Q: The target is a MafI family immunity protein from Candidatus Saccharibacteria: MSLTKAIQDYIDKSPYLTNIDVELATMFNDVGEWAVALEHICTILAANGCVLSSQEMAELESLIDKTKKIEYEDFDDAFLNAVKEVSNIHSSRTSV

The starting antibody Fv, with heavy (HC) and light (LC) chains each numbered sequentially, is: VH: QVQLVESGGGLVKPGGSLRLSCAASGFTFSSYAMTWIRQAPGQGLEWVSYISKGGGDTYYADSVKGRFTISRDNAKNSLFLQMNSLRVEDTAVYYCARRRGRVSLDVWGQGTTVTVSS VL: DIQMTQSPSSLSASVGDRVTITCRASQSIKYFLNWYQQKPGKAPKLLIYAAVILQSGVPSRFSGSGSGTDFTLTISSLQPEDFATYYCQQIFRIQPVTFGQGTRLEIK

Predicted complex (target, then binder):
């Protein structure tokens, strides 16, 4: 499955994104701006305090890892902070 | 610190040549496409040229095509613009800018001034 | 080429005013529209990308709206440091990118 398809499936399944957020993330994903699409998604999830399921978190982590391998791009602080916040929310709301 | 610093501007007569440089630091230069933008005195911003992250794709504005050549040396974190057959209308401040794909020009240098005058 | 037309060319406003600047594309560019601020003698600074997303570190009084062909930059409460020229820019394709002609904002 292509990275674009995998990110689109994640966008389409998300119960957390508004219509405009879906449009923006989809637009960036369609043109191969995978890191920007994921940054937008993570920023929204963190801002709304969304508690991801274990499956949703694992899927998100997998997409981020795949994007890092392909892009070789420096991620900006906003993206890294958004990812960290989503991960912290998940960890604090799930039993270890 | 993410930074771009242009150099190589100056005064040149019509028909002459200049080579502009842009030194990048604070980010992985080879991961980004790069762009030259210029601004004539008292005028707006004009796109000049684009180069892909690997250097394999280059594009030029029609006004400079055939006269200007964009290049990069990723090992030296450097972007270049070779400007030949300069005209008075090429007089401008030249900016290098980091291209974030189809998203934005998110980092700009402070510019270098090129004056083409007899 | 996609032409970008800004309106107005210049305006004067007072500190605290709400200011709007518009930009029109000659064809639909979806959300592929950026706003830049340029102060005299300085390089442009990215304010907003994707028509509506605020760049990190930019004050929240700046906002963008629109999609397709009609776009607006809004400054909700003008500050003295907002004296500048503002440019919209389309990035719909890899090239060419084109800028609006600029809007000069003067503080009364």
């Amino acid at each position: 499955m292509s990275l674009t398809k995998a990110i689109q499936d994640y966008i389409d399944k998300s119960p957390y994104l508004t219509n405009i957020d879906v449009e923006l993330a989809t637009m960036f994903n369609d043109v191969g701006e995978w890191a920007v699409a994921l940054e937008h998604i993570c920023t929204i999830l963190a801002a709304n305090g969304c508690v991801l399921s274990s499956q949703e978190m694992a899927e998100l982590e997998s997409l981020i890892d795949k994007t890092k391998k392909i892009e070789y791009e420096d991620f900006d602080d906003a993206f890294l902070n958004a990812v960290k916040e989503v991960s912290n929310i998940h960890s604090s709301r799930t039993s270890v | 610190q993410v930074q771009l610093v242009e150099s190589g501007g100056g005064l040149v007569k019509p028909g002459g040549s200049l080579r502009l440089s842009c030194a990048a630091s604070g980010f992985t230069f080879s991961s980004y496409a790069m762009t030259w933008i210029r601004q004539a005195p008292g005028q707006g911003l004009e796109w000049v040229s684009y180069i892909s992250k690997g250097g394999g794709d280059t594009y030029y504005a029609d006004s400079v095509k055939g006269r200007f050549t964009i290049s990069r040396d990723n090992a030296k974190n450097s972007l270049f613009l070779q400007m030949n057959s300069l005209r008075v209308e090429d007089t401008a401040v030249y900016y290098c800018a980091r291209r974030r794909g189809r998203v934005s020009l998110d980092v700009w240098g402070q510019g270098t001034t090129v004056t083409v005058s007899s | 080429d996609i032409q970008m037309t800004q309106s107005p060319s210049s305006l004067s406003a007072s500190v605290g005013d709400r200011v709007t600047i518009t930009c029109r594309a000659s064809q639909s560019i979806k959300y592929f529209l950026n706003w830049y601020q340029q102060k005299p003698g300085k390089a442009p600074k990215l304010l907003i990308y994707a028509a509506v997303i605020l760049q990190s570190g930019v004050p929240s009084r700046f906002s963008g709206s629109g999609s397709g062909t009609d776009f607006t930059l809004t400054i909700s409460s003008l500050q003295p440091e907002d004296f500048a020229t503002y440019y919209c820019q389309q990035i719909f394709r890899i090239q060419p990118v084109t800028f609006g002609q600029g809007t000069r904002l003067e503080i009364k």

All structures and outcomes here are computed predictions, and none is measured in a lab.

What does LC Y31R do in the first trial?

A: Computed binding goes up, and this design becomes the incumbent. In CDR-L1, the tyrosine hydrogen-bonds to target Glu23 and lies against Ile20, Leu24 and Met27. Arginine still reaches target Ile20 and Met27 but forms a salt bridge with Glu23, a charge pairing that probably explains the gain. Elsewhere, HC Arg100 gains a bridge to target Asp76.

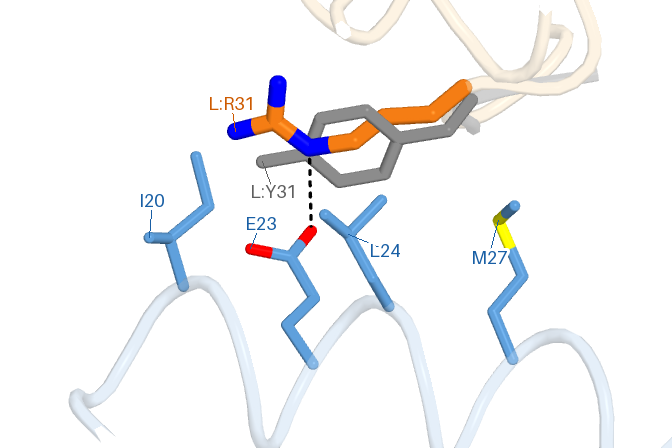
LC Y31R, with the old side chain gray, the new one orange, and target Ile20, Glu23, Leu24 and Met27 blue. Each close-up shows one of several predicted models, with close polar atoms joined by dashes; the description keeps to bonds found in a majority of the models.

Q: What about HC R102V with LC A50V?

A: Predicted binding is far weaker. HC Arg102 in CDR-H3 touches target Val31 and hydrogen-bonds through its backbone to target Glu33, while LC Ala50 in CDR-L2 meets target Phe28. The variant cannot be placed reliably, and neither valine can be singled out.

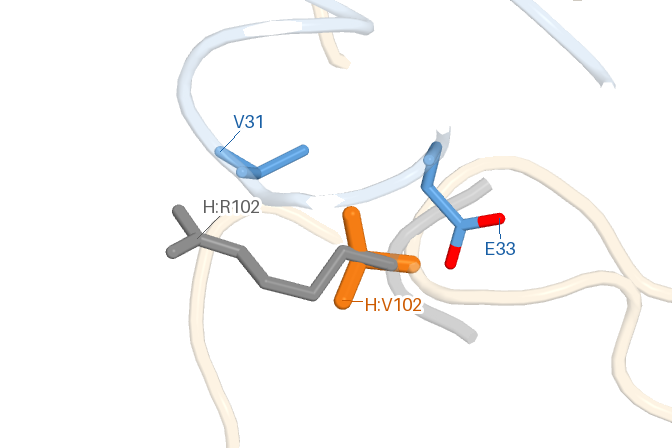
HC R102V beside target Val31 and Glu33.

Q: And HC S31G with LC R31I?

A: The pair underperforms badly in silico. HC Ser31 in CDR-H1 rests against target Glu73, and LC Arg31 pairs with target Glu23. The new binding geometry is uncertain, but glycine has no side chain to offer and isoleucine cannot form a salt bridge.

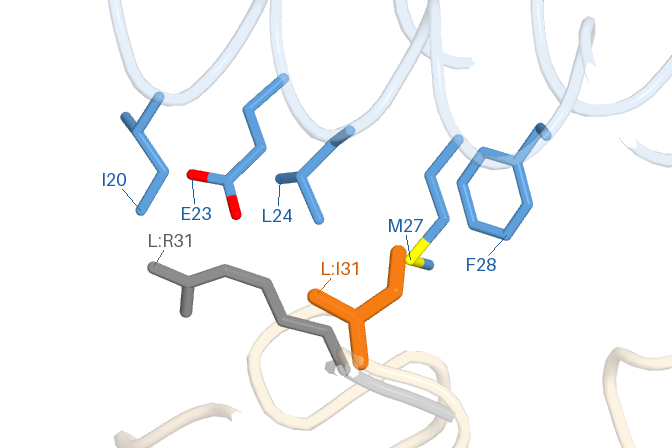
LC R31I laid onto the earlier design's pose, with target Ile20, Glu23, Leu24, Met27 and Phe28.

Q: How does LC R31N fare alone?

A: Computed binding drops sharply. Asparagine touches target Leu24 and Met27 but loses Ile20 and the bridge to Glu23. Since both tyrosine and arginine reach that glutamate, length seems to matter as well as charge.

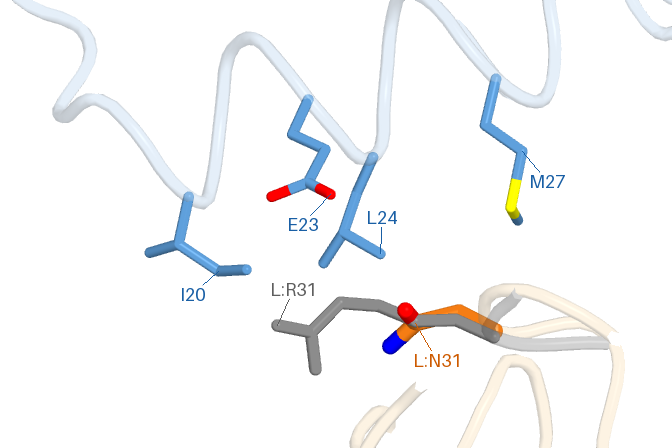
LC R31N near target Ile20, Glu23, Leu24 and Met27.

Q: What happens with HC S31K?

A: It is predicted to be harmless but no improvement, so the incumbent stays. Lysine keeps serine's contact with target Glu73 and adds Asp74, but HC Thr28 and Tyr32 lose their hydrogen bonds to that aspartate. The effects may cancel.

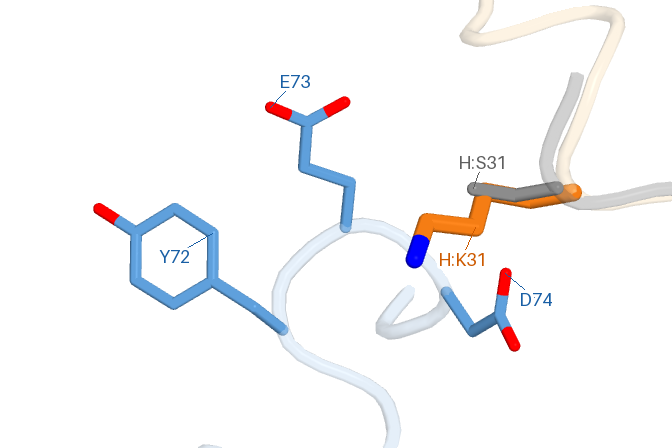
HC S31K with target Tyr72, Glu73 and Asp74.

Q: And HC S104N?

A: It outperforms the incumbent in silico and is carried forward. Neither serine nor asparagine at this CDR-H3 position touches the target consistently, so the contacts do not explain the gain.

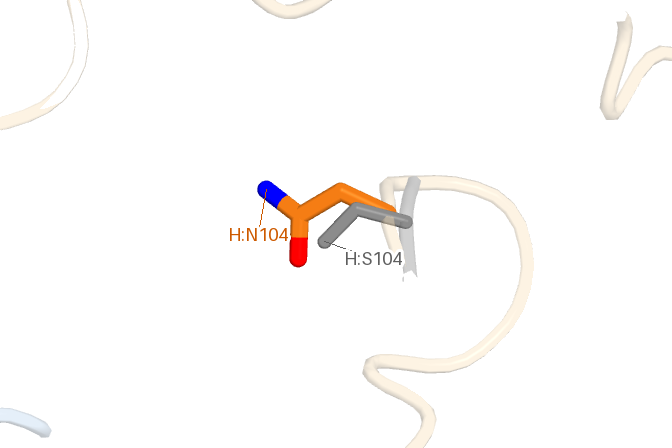
HC S104N, with no target residue close enough to draw.

Q: What comes of HC R100K, HC G101A and LC Q95V together?

A: They are predicted to stabilize the complex, and all three are kept. HC Lys100 preserves the salt bridges to target Glu39 and Asp76. HC Ala101 grazes target Val36 as well as Glu33, while LC position 95 in CDR-L3 still makes no lasting contact.

Nearby, LC Lys30 gains target Met27, LC Phe32 gains target Phe28, and HC Asp106 no longer sits near the like charge of target Asp76, although HC Thr28 loses a hydrogen bond. Better packing and less repulsion may contribute, but no single swap can take the credit.

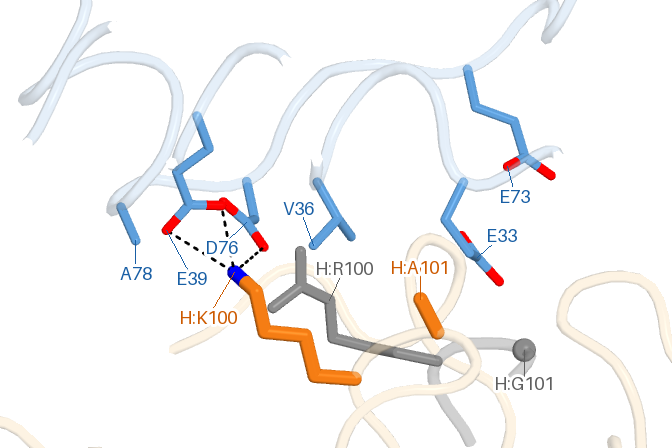
HC R100K and G101A among target Glu33, Val36, Glu39, Glu73, Asp76 and Ala78.

Q: How about HC K53F with LC R31K?

A: Predicted binding is much weaker. In the incumbent, HC Lys53 in CDR-H2 bridges to target Glu73, and LC Arg31 to target Glu23. Phenylalanine removes one charge, while lysine keeps the other on a shorter side chain. With no dependable model of the complex, the cause remains open.

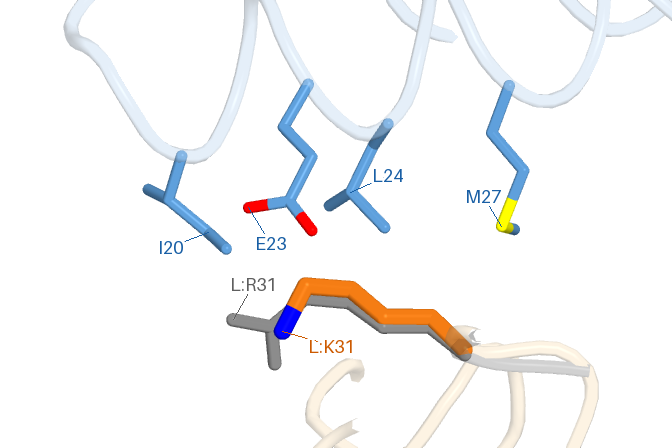
LC R31K laid onto the earlier design's pose, with target Ile20, Glu23, Leu24 and Met27.

Q: What does HC R102Y do?

A: It is predicted to be very harmful. Tyrosine retains arginine's contacts with target Val31 and Glu33, including the backbone hydrogen bond. However, HC Tyr32 loses target Asp76, and LC Lys30 and Phe32 lose target Met27 and Phe28 respectively, despite new CDR-H1 bonds to target Asp74. Arginine's charge may suit this acidic surface even without a salt bridge.

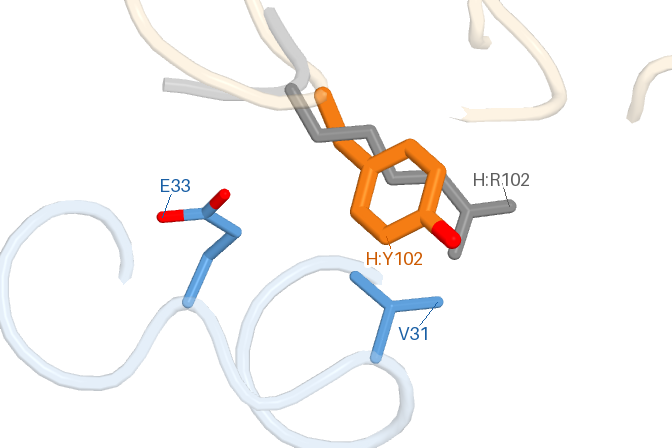
HC R102Y next to target Val31 and Glu33.

Q: And HC K53H with HC R102W?

A: Computed binding falls steeply. Histidine gives up the bridge to target Glu73, while tryptophan keeps the contacts with target Val31 and Glu33. The same three neighboring contacts disappear as with tyrosine, and added CDR-L2 contacts with target Leu24 and Phe28 apparently do not compensate. Either swap could be costly.

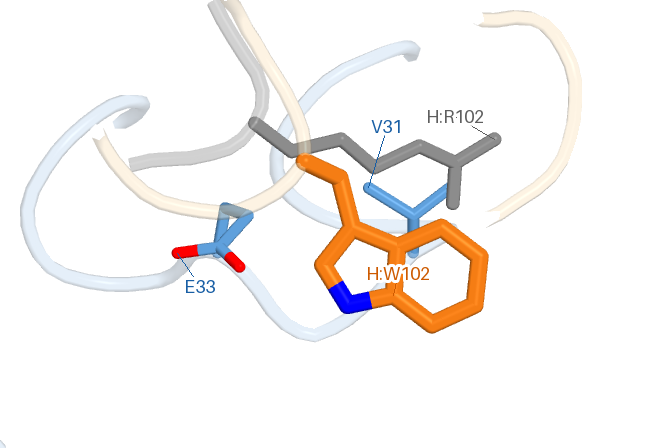
HC R102W alongside target Val31 and Glu33.

Q: What is the effect of LC F32Y?

A: It underperforms the incumbent in silico. This CDR-L1 phenylalanine nestles against target Met27, Phe28 and Val31. Tyrosine hydrogen-bonds to the methionine's backbone but loses the other two residues, suggesting that a hydroxyl is a poor trade for hydrophobic coverage here.

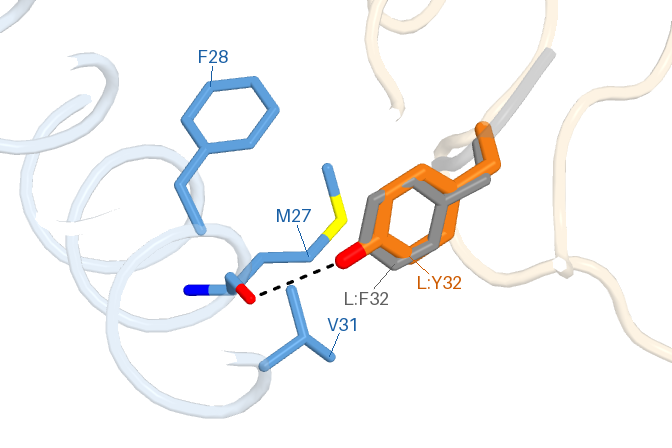
LC F32Y with target Met27, Phe28 and Val31.

Q: What about HC K100R with HC R102E?

A: The pair is predicted to destabilize the complex greatly. HC Arg100 keeps both bridges to target Glu39 and Asp76. HC Glu102 keeps the backbone hydrogen bond, but loses target Val31 and brings a negative charge beside target Glu33. Repulsion is a plausible cause, though this trial does not isolate it.

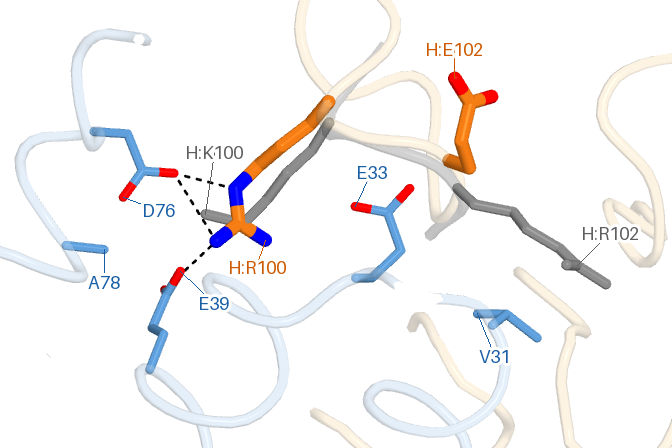
HC K100R and R102E near target Val31, Glu33, Glu39, Asp76 and Ala78.

Q: How do HC F27M and HC A33E fare?

A: Predicted binding is stronger, and both CDR-H1 swaps join the incumbent. Neither original residue has a stable target contact. HC Met27 only brushes target Asp77, and HC Glu33 has no steady partner. Yet HC Thr28 and Tyr32 gain hydrogen bonds to target Asp77, so the pair may act indirectly by changing how the loop sits.

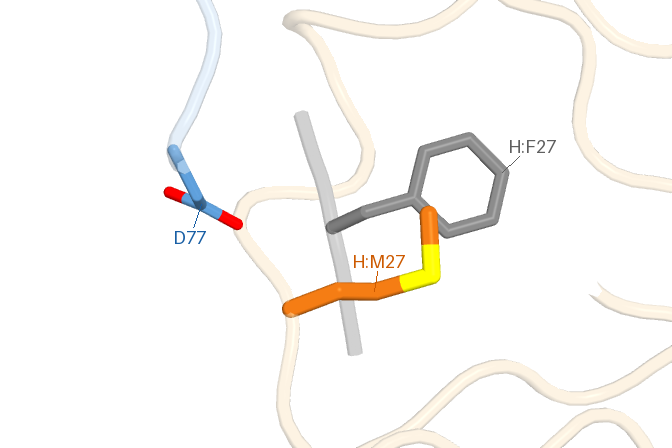
HC F27M beside target Asp77.

Q: And LC I94S?

A: Computed binding is essentially unchanged, and the swap is not kept. Neither side chain at this CDR-L3 position engages the target steadily, which fits that result.

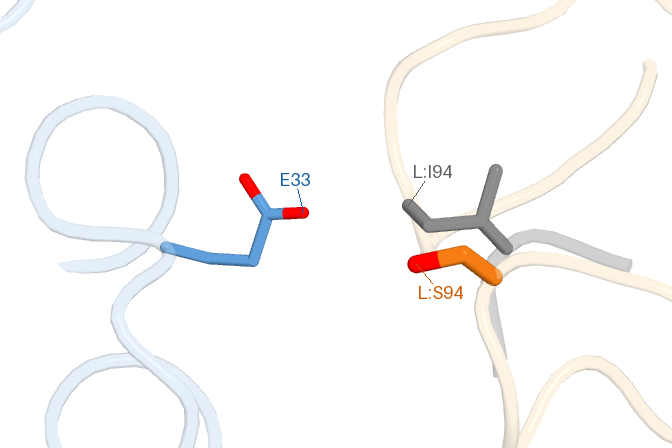
LC I94S with target Glu33.

Q: What happens with HC K100N, LC F32Y and LC A50L?

A: Together they are predicted to be highly harmful. No trustworthy bound arrangement emerges, so explanations are tentative. Asparagine lacks the charge that pairs with target Glu39 and Asp76, the tyrosine already underperforms alone, and leucine may crowd a spot where alanine just skims target Leu24 and Phe28.

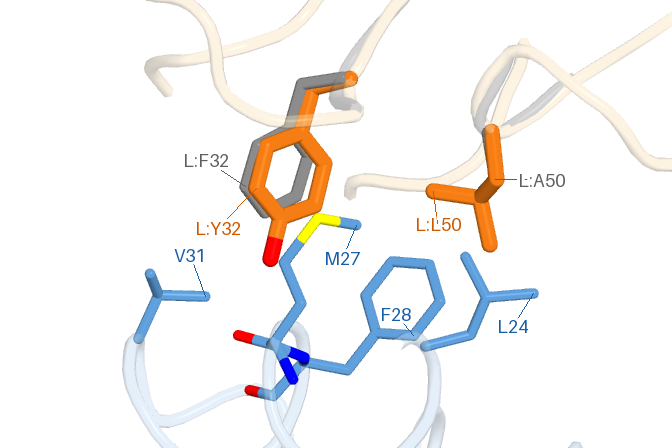
LC F32Y and A50L laid onto the earlier design's pose, with target Leu24, Met27, Phe28 and Val31.

Q: What does LC F32T do?

A: Predicted binding is far weaker. Where phenylalanine covers target Met27, Phe28 and Val31, threonine makes only glancing contact with the methionine. It is probably too small and polar for this patch.

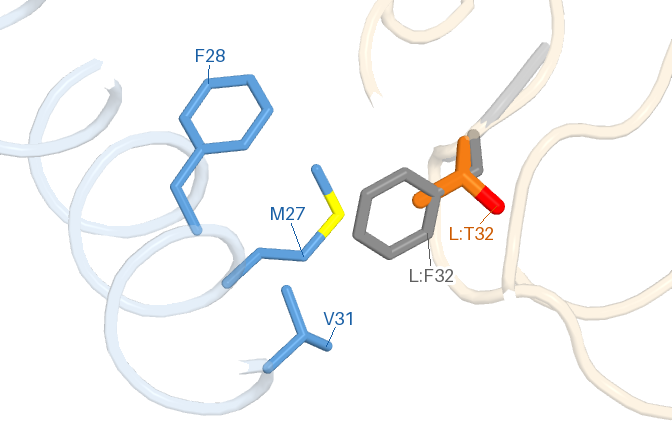
LC F32T near target Met27, Phe28 and Val31.

Q: How about HC Y32N?

A: Computed binding goes down substantially. The tyrosine lies against target Asp76 and Asp77, hydrogen-bonding to both the backbone and side chain of the latter. Asparagine holds none of these contacts. HC Thr28 and Ser31 also lose theirs with these aspartates, which suggests that the tyrosine anchors this stretch of CDR-H1.

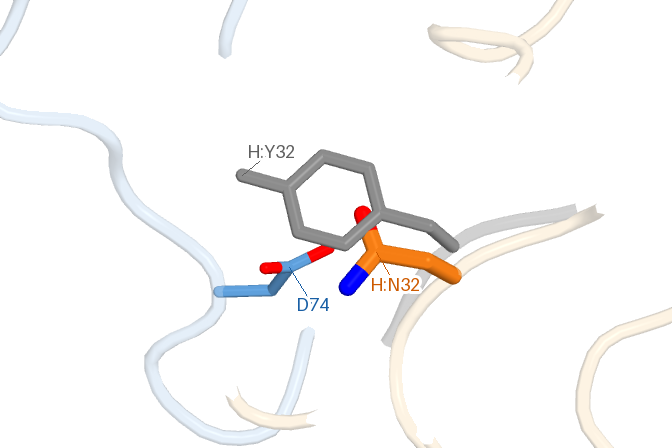
HC Y32N with target Asp74, the old binder laid onto the new pose.

Q: And HC K100T, HC V103F and LC I53V?

A: The combination underperforms by a wide margin in silico. Threonine loses the bridges to target Glu39 and Asp76. HC position 103 trades target Phe28 and Val36 for Val31 and Glu33, and LC Val53 scarcely reaches target Leu24, which isoleucine contacts. The binder shifts, with HC Arg102 taking over both bridges and HC Thr28 letting go of target Asp77. Lost charge and added bulk may both contribute.

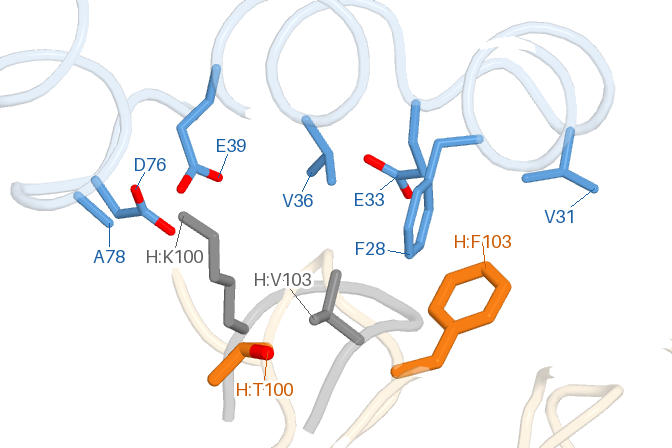
HC V103F and K100T among target Phe28, Val31, Glu33, Val36, Glu39 and Asp76.

Q: Which design is best overall?

A: The incumbent carrying HC F27M, A33E, R100K, G101A and S104N, plus LC Y31R and Q95V. Its predicted binding is far stronger than the starting design's, and its interface is modelled with confidence. Its sequence is: VH: QVQLVESGGGLVKPGGSLRLSCAASGMTFSSYEMTWIRQAPGQGLEWVSYISKGGGDTYYADSVKGRFTISRDNAKNSLFLQMNSLRVEDTAVYYCARRKARVNLDVWGQGTTVTVSS VL: DIQMTQSPSSLSASVGDRVTITCRASQSIKRFLNWYQQKPGKAPKLLIYAAVILQSGVPSRFSGSGSGTDFTLTISSLQPEDFATYYCQQIFRIVPVTFGQGTRLEIK

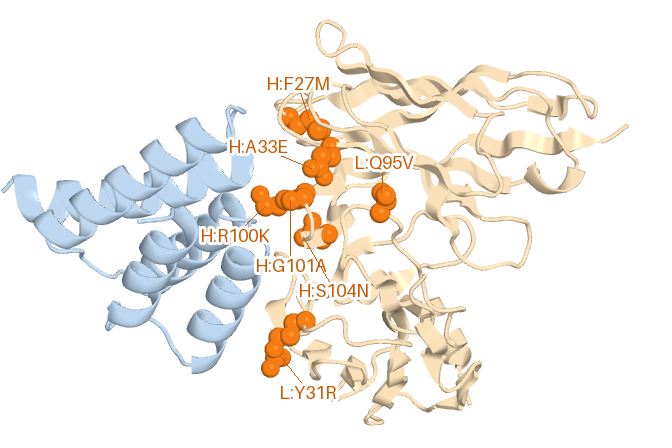
The whole final complex, with the target pale blue, the binder pale orange, and side chains that differ from the start as orange spheres.

Q: What does this target want from a binder?

A: The predictions favor long, positive side chains facing its acids: LC Arg31 at target Glu23, HC Lys53 at target Glu73, and lysine or arginine at HC position 100 for target Glu39 and Asp76. They also favor arginine at HC position 102, beside target Val31 and Glu33.

The hydrophobic patch suits nonpolar partners, with LC Phe32 over target Met27, Phe28 and Val31, HC Val103 against target Phe28 and Val36, and LC Ile53 on target Leu24. HC Thr28 and Tyr32 supply hydrogen bonds to target Asp77. Positions without direct contact can matter too, as HC Asn104 shows.

The predictions argue against a short neutral residue at LC position 31, a polar or small one at LC position 32, and shrinking HC Tyr32. They disfavor tyrosine at HC position 102. On the less direct evidence of combined swaps, they also discourage tryptophan or an acid there, extra bulk at HC position 103, and removing the positive charge at HC positions 53 and 100.